Engineer: The target is the chromosomal replication initiator DnaA C-terminal domain-containing protein from an unclassified Sphingobacterium: MTPLIYAGLDRPFRMAFTNRYQDPIVYTVYELMNVTQEEIASKSRLRKLSVARCLISYFLRRDTSMSLLEIGEVFGGRDHSTVIYQINQYKDLYTTDKHFRSLADKIQSRLANYDQKRSKSRI

The starting antibody Fv, numbered sequentially along each chain, is: VH: QVELVQSGAEVKKPGESLKISCKGSGYTFTNYIIGWVRQAPGKGLEWMGEIDPANSNTEYSPSFQGQVTISADKSISTAYLQWSSLKASDTAMYYCARVKALVPAYAYWGQGTLVTVSS VL: DIALTQPASVSGSPGQSITISCTGTSSKIGRRYAFSWYQQHPGKAPKLMIYEGRMRPSGVSNRFSGSKSGNTASLTISGLQAEDEADYYCSSLDLIEGILVFGGGTKLTVL

Here is the predicted structure of the unmutated complex.
């Protein structure tokens, strides 16, 4: 079932956001996991891509002001319920999967460096 | 289809002002970032900066901050690179380029504008 | 330092494979994203050959391939042809400064 929120939104504004550079969180996950924007935006269910989407959704939701709909646009227009599912799956995997936890901790460490630099640059 | 057409070559003296242009066609101009790249004679490519034409937000390389102005006029699908006072060291080829969607890579390039600054 | 280091020149014979390297500084692991490769013939604008480390734009020959190991990106050209003689530039996004950086360029000579 397609969420009604997506169907009612102004596409020109979203296309502009979609066609800009992504948030550094997104690129950090892409670099660490060797995935591309094209792959992430696809409908592929490969585990590597599913894991990457969970990581991206969680960190974008935690560390940015992006809406669930905007986060879904990173993934080729996923609805907000899919993004919520991915955030919850992150929480489950972080507690139960040692490899996933190690990957998430690496991303967190790299992002901490960006936060320090970005905060200093803004000032 | 996607095309970036730059203004013609310029011969200038130190201290003169200059504004060169880059007209985009075959796509929605406001949907894509336009960057400017310098190449001094016999040298490599240098990233100068970029503009988001939708909101005129700019980003500059630290090496070029305060040296040039990047702007755009979205009503005529044109980006600009501008100097208020040229130096001989500004002699170079200047390219505009458009990003590929959602990735920091320049998929489309203008033909270049040669700027020569000599006393 | 956010520089990208490339060899100044490489050479190969027709039909051979050659590889051009592009190394970021080792001081900040994971600082860079999406290595890209550009080909530039004399007097021409650069052409995007590889983006996101390994993806080819439409119209780019599959003789060109990209890979990455650690902080080093590599462009490999198989079945080397005379028209491959050009300058090659890598680039990446610096995730801390939020800027694009070009490597110094590599002149490929086909002998």
């Amino acid at each position: 079932m397609t969420p009604l929120i997506y169907a009612g939104l102004d596409r020109p504004f979203r296309m502009a956001f979609t066609n800009r550079y992504q948030d550094p969180i997104v690129y950090t996950v892409y670099e660490l996991m060797n995935v591309t924007q094209e792959e992430i935006a696809s409908k592929s269910r490969l585990r590597k891509l599913s894991v990457a989407r969970c990581l991206i959704s969680y960190f974008l939701r935690r560390d940015t002001s992006m809406s669930l709909l905007e986060i879904g646009e990173v993934f080729g227009g996923r609805d907000h319920s899919t993004v919520i599912y991915q955030i919850n799956q992150y929480k489950d995997l972080y507690t139960t999967d040692k490899h996933f936890r190690s990957l998430a901790d690496k991303i967190q460490s790299r992002l901490a460096n960006y936060d320090q630099k970005r905060s200093k640059s803004r000032i | 289809q996607v095309e970036l057409v730059q203004s013609g070559a310029e011969v200038k003296k130190p201290g003169e002002s200059l504004k060169i242009s880059c007209k985009g066609s075959g796509y929605t101009f406001t949907n894509y970032i336009i960057g400017w790249v310098r190449q001094a004679p016999g040298k490599g490519l240098e990233w100068m900066g970029e503009i988001d034409p939708a909101n005129s937000n700019t980003e500059y390389s630290p090496s070029f901050q305060g040296q040039v102005t990047i702007s755009a006029d979205k009503s005529i699908s044109t980006a600009y690179l501008q100097w208020s006072s040229l130096k001989a060291s500004d002699t170079a080829m200047y390219y505009c380029a458009r990003v590929k969607a959602l990735v920091p890579a320049y998929a489309y390039w203008g033909q270049g504008t040669l700027v020569t600054v000599s006393s | 330092d956010i520089a990208l280091t490339q060899p100044a020149s490489v050479s190969g014979s027709p039909g051979q494979s050659i590889t051009i390297s592009c190394t970021g500084t080792s001081s900040k692991i994971g600082r860079r994203y999406a290595f890209s490769w550009y080909q530039q013939h004399p007097g021409k604008a650069p052409k995007l050959m590889i983006y996101e480390g390994r993806m080819r734009p439409s119209g780019v020959s599959n003789r060109f391939s990209g890979s990455k190991s650690g902080n080093t990106a590599s462009l490999t050209i198989s079945g080397l042809q005379a028209e491959d003689e050009a300058d090659y530039y890598c680039s990446s996004l610096d995730l801390i400064e939020g800027i694009l950086v070009f490597g110094g360029g590599t002149k490929l000579t086909v002998l």

Analyst: All structures and binding effects here are predictions from modelled interfaces, not measurements.

Engineer: What do light-chain K28->D and R32->F do?

Analyst: The pair is computed to be favorable and becomes the running best. The start has no reliable placement on the target, whereas this variant settles with D28 in a salt bridge to target K117. Replacing a positive charge with a negative one plausibly suits that lysine. F32 makes no consistent contact, but its contribution cannot be separated.

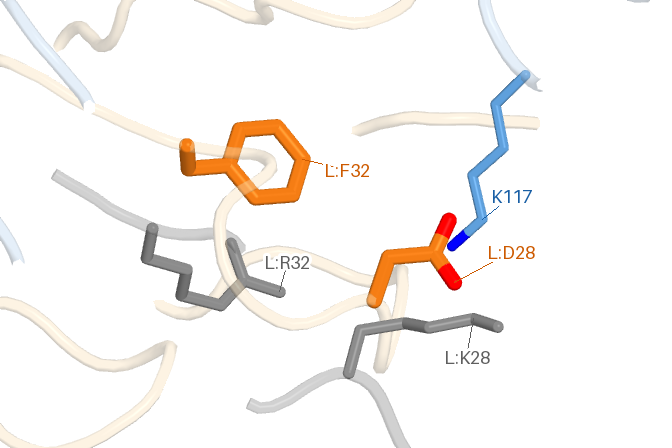
Light-chain K28->D and R32->F with target K117, with old side chains gray, new ones orange and target residues blue. Each close-up shows one of several predicted models, with close polar atoms joined by dashes; the description keeps to bonds found in a majority of the models.

Engineer: What about heavy-chain E59->H with light-chain G30->N, L95->S and E97->D?

Analyst: That is computed to be unfavorable, so the running best stands. The placement becomes uncertain. Previously, L95 lies against target P24, Y27 and Y114, and E59 against target M15, while G30 and E97 only graze the surface. A small polar serine may cover those rings poorly, though any of the mutations could contribute.

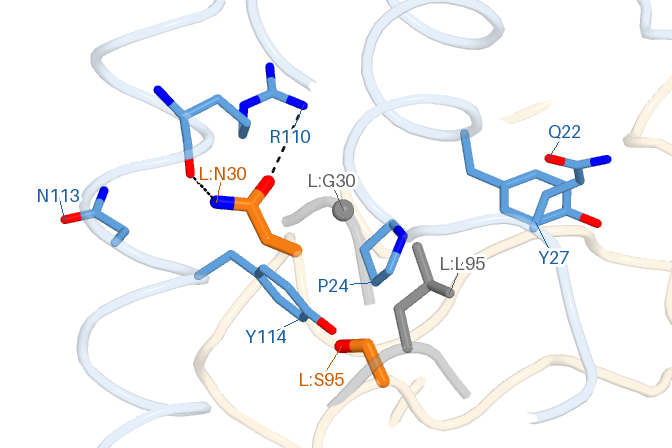
Light-chain L95->S and G30->N with target P24, Y27, R110 and Y114.

Engineer: And heavy-chain V103->K with light-chain D28->E?

Analyst: This variant is computed to be strongly unfavorable and is dropped. V103 rests on target Q37 and D28 pairs with target K117 beforehand, but no dependable arrangement remains afterward. Glutamate keeps the charge, so its extra length or the long, charged lysine may fit badly.

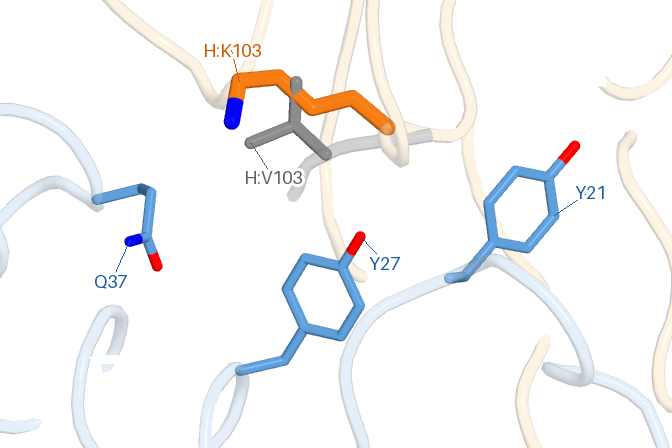
Heavy-chain V103->K with target Y21, Y27 and Q37.

Engineer: How does heavy-chain E50->T fare with light-chain Y33->A, Y51->V and I99->L?

Analyst: Computed to be strongly favorable, it becomes the running best. A33 still meets target Y27 and E31, giving up tyrosine's contacts with target T28 and R110. V51 loses a hydrogen bond to target E38, and T50 and L99 make only glancing contacts. The antibody repositions: heavy-chain D52 and E59 gain salt bridges to target R20 and K120, and heavy-chain T58 gains a backbone hydrogen bond to target T18. Removing bulk may permit this new seating.

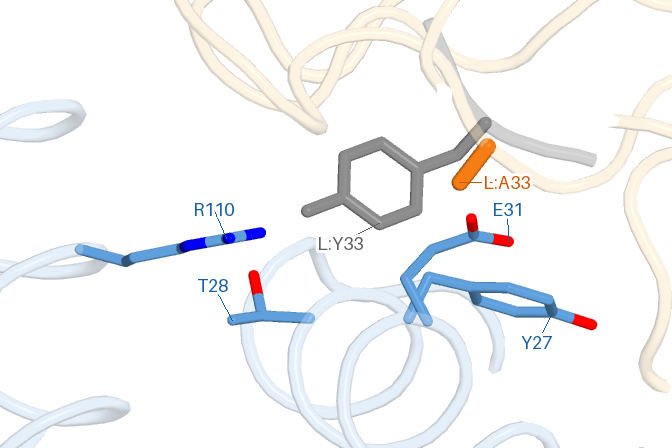
Light-chain Y33->A with target Y27, T28, E31 and R110.

Engineer: What happens with heavy-chain T58->N and light-chain G30->D?

Analyst: The effect is computed to be roughly neutral, and neither is kept. D30 adds a salt bridge to target R110, but the antibody shifts, N58 lacks the bond to target T18, and heavy-chain E59 separates from target K120. Gains and losses may cancel.

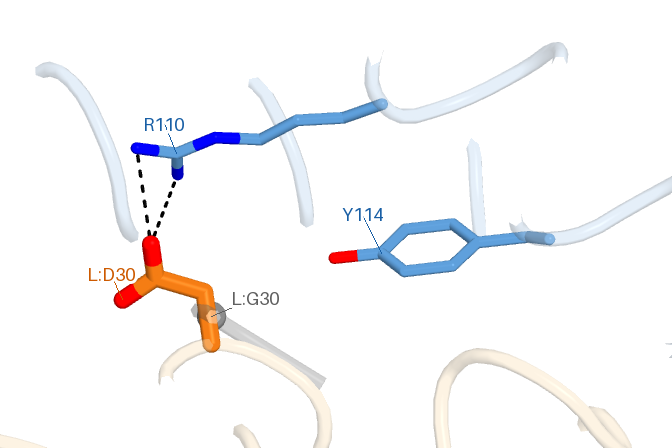
Light-chain G30->D with target R110 and Y114.

Engineer: What about the reversions heavy-chain T50->E and light-chain V51->Y?

Analyst: Together they are computed to be favorable, and both enter the running best. Where threonine only brushes target T18 and N19, the longer glutamate hydrogen-bonds to target Q22, which may explain the gain. Y51 just reaches target E38. This suggests that the earlier large improvement comes from light-chain A33, L99 or both.

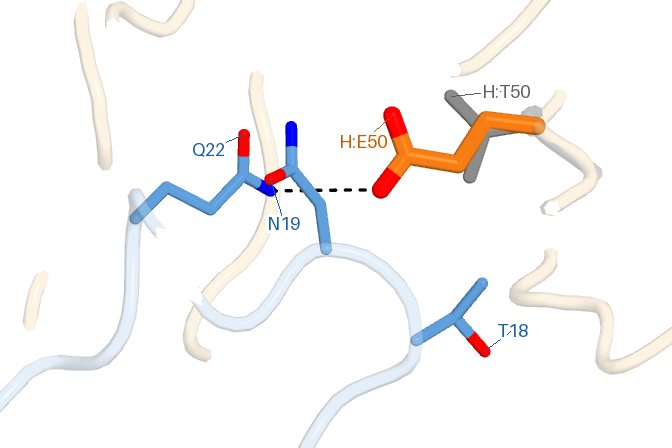
Heavy-chain T50->E with target T18, N19 and Q22.

Engineer: And light-chain L93->A with L100->W?

Analyst: These are computed to be strongly unfavorable and are discarded. L93 sits against target Q22 and Y27, and L100 skims Q22, but neither replacement holds a contact. The antibody moves, losing the heavy-chain D52 salt bridge to target R20. Alanine may leave a gap, or tryptophan may disturb the loop.

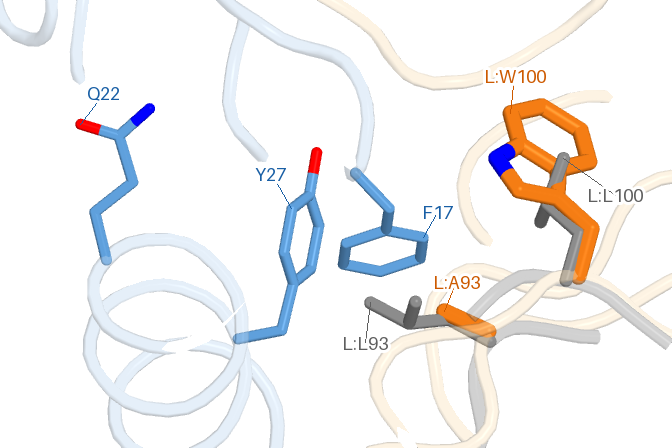
Light-chain L93->A and L100->W with target F17, Q22 and Y27.

Engineer: How about heavy-chain L102->F with light-chain L93->W?

Analyst: The running best stays, as this is computed to be unfavorable. F102 retains target Y21 and Q37. W93 reaches target N19 and hydrogen-bonds to the target Q22 backbone, but leaves target Y27. Heavy-chain contacts with target T18 also thin out, so the losses may outweigh the new bonding.

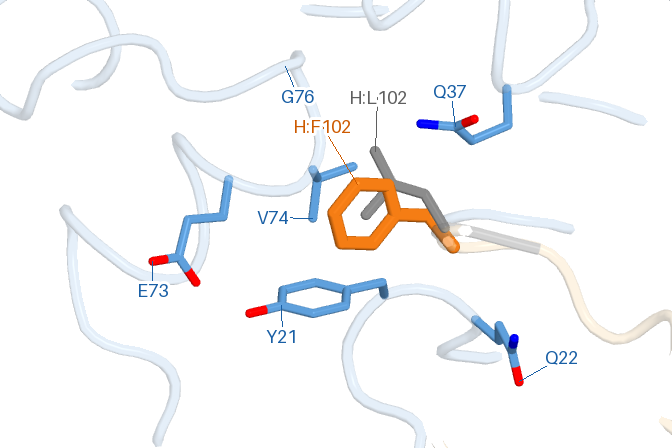
Heavy-chain L102->F with target Y21, Q22 and Q37.

Engineer: What comes of heavy-chain T58->A with light-chain I29->L, L93->W and L95->H?

Analyst: The set is computed to be strongly unfavorable and is not kept. No clear binding arrangement emerges. The original T58 and I29 bond through their backbones to target T18 and Y114 respectively, while both leucines touch target Y27. Bulkier or more polar replacements may disrupt that nonpolar fit, though no single cause is isolated.

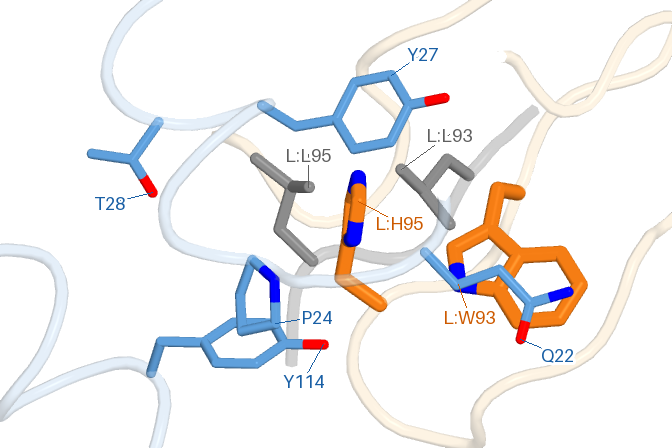
Light-chain L95->H and L93->W with target Q22, P24, Y27 and Y114.

Engineer: And heavy-chain L102->F with light-chain R31->F?

Analyst: Computed to be strongly unfavorable, this pair is set aside. F31 trades arginine's faint contact with target Y114 for a place against target E31, whose charge it cannot complement. F102 keeps target Y21 but loses Q37, and hydrogen bonds to target T18 and N113 disappear elsewhere. Both variants containing F102 fall behind, hinting that leucine fits better, but neither changes it alone.

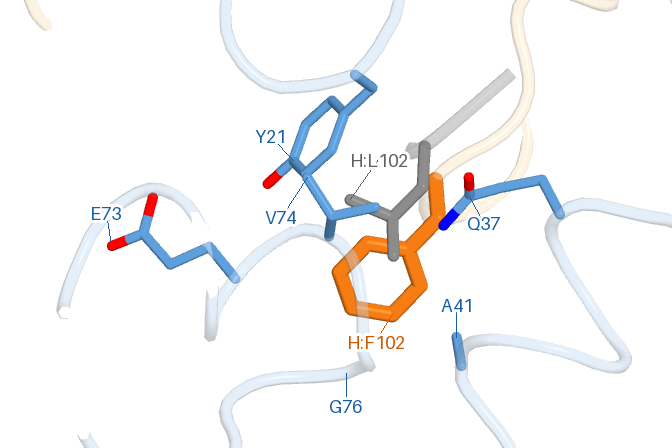
Heavy-chain L102->F with target Y21, Q37 and V74.

Engineer: What do heavy-chain N57->G and light-chain A33->P give?

Analyst: They are computed to be unfavorable and are left out. Proline preserves alanine's contacts with target Y27 and E31. Glycine, lacking a side chain, loses most of asparagine's contact with target T18, and heavy-chain I33 also leaves that threonine. Poorer coverage there, or altered loop flexibility, could be responsible.

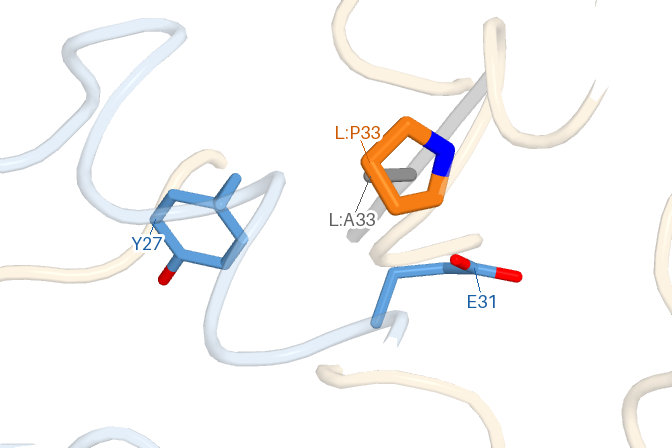
Light-chain A33->P with target Y27 and E31.

Engineer: How do heavy-chain A101->T and light-chain G98->M compare?

Analyst: The combination is computed to be unfavorable, leaving the running best unchanged. Methionine presses against target F17, Q22, D23 and P24, a patch glycine hardly reaches, and T101 brushes target Q37. However, heavy-chain I33, T58 and E59 all lose interactions with target T18. Added bulk in one place may loosen the fit in another.

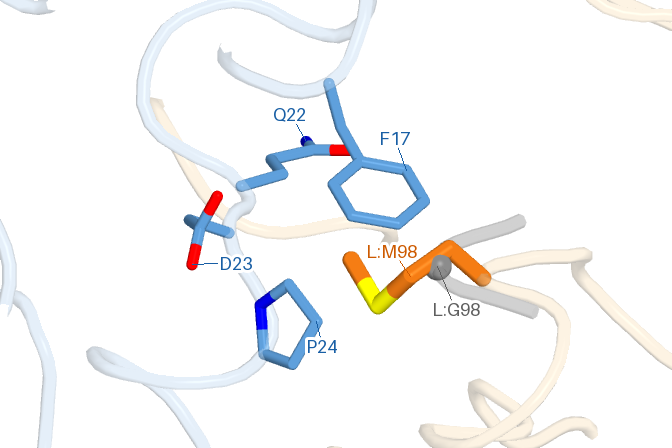
Light-chain G98->M with target F17, Q22, D23 and P24.

Engineer: What about heavy-chain E50->D and P104->L with light-chain I96->V and E97->D?

Analyst: This is computed to be strongly unfavorable, and none carries forward. The shorter D50 loses the hydrogen bond to target Q22, and L104 lacks proline's contact with target Y27. V96 retains target Y114, K117 and R118, and D97 still hydrogen-bonds to target S119, so the heavy-chain mutations seem the likelier cause.

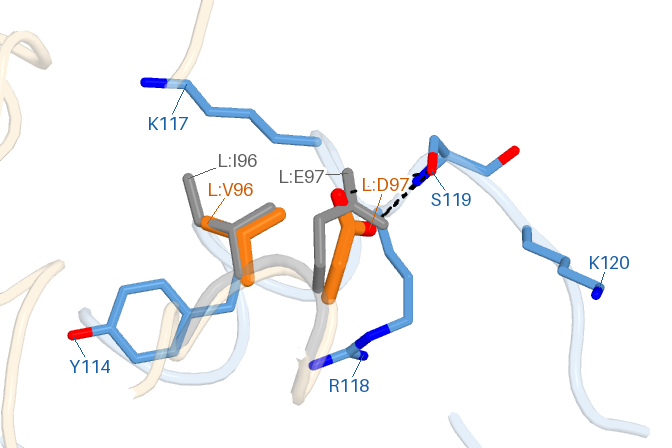
Light-chain I96->V and E97->D with target Y114, K117, R118 and S119.

Engineer: And heavy-chain A105->G with light-chain R31->F, A33->L and L93->F?

Analyst: The variant is computed to be strongly unfavorable and is rejected. It cannot be placed reliably. Beforehand, A105 and R31 make little or no contact, while A33 and L93 both meet target Y27. Enlarging both may crowd that tyrosine, but there are no new contacts to confirm it.

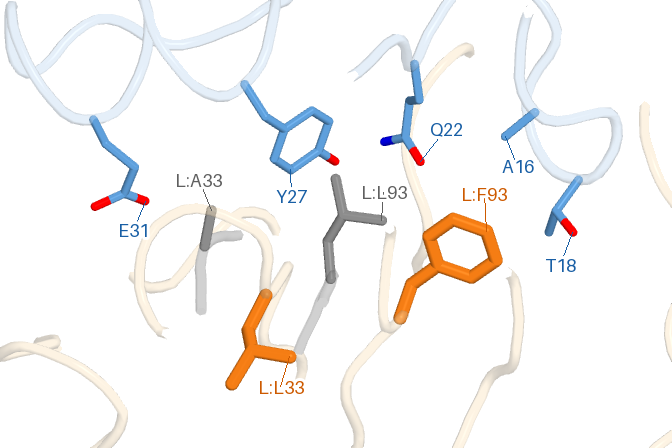
Light-chain L93->F and A33->L with target Q22, Y27 and E31.

Engineer: Which design is best overall?

Analyst: The one carrying light-chain K28->D, R32->F, Y33->A and I99->L, which is computed to be strongly favorable relative to the start and has a confidently modelled interface: VH: QVELVQSGAEVKKPGESLKISCKGSGYTFTNYIIGWVRQAPGKGLEWMGEIDPANSNTEYSPSFQGQVTISADKSISTAYLQWSSLKASDTAMYYCARVKALVPAYAYWGQGTLVTVSS VL: DIALTQPASVSGSPGQSITISCTGTSSDIGRFAAFSWYQQHPGKAPKLMIYEGRMRPSGVSNRFSGSKSGNTASLTISGLQAEDEADYYCSSLDLIEGLLVFGGGTKLTVL

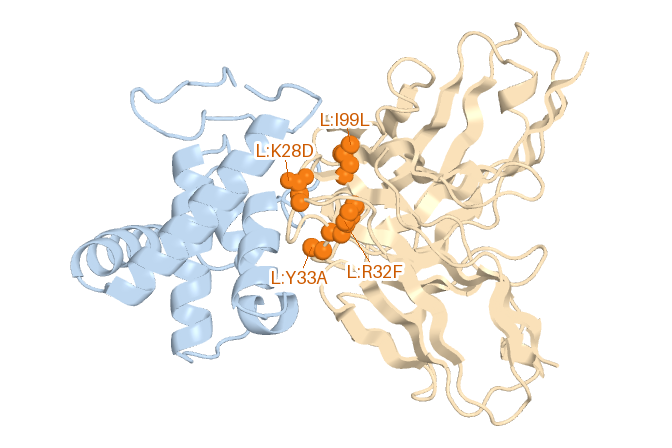
The final complex, with the target pale blue, the binder pale orange and side chains that differ from the start as orange spheres.

Engineer: What does this target want from a binder?

Analyst: The predictions favor small or medium nonpolar side chains around target Y27: light-chain A33, L93 and L95, and heavy-chain P104. Similarly, light-chain I96 covers target Y114, and heavy-chain L102 and V103 meet target Q37.

Around these, they favor acidic partners: light-chain D28 for target K117, heavy-chain D52 for target R20, and heavy-chain E50 for target Q22. They also favor keeping heavy-chain I33, N57, T58 and E59 against target T18.

Because the mutations come in groups, individual preferences remain inferences. The patterns to avoid are crowding or uncovering target Y27, swapping interface leucines for aromatic rings, and adding contacts at the expense of those around target T18.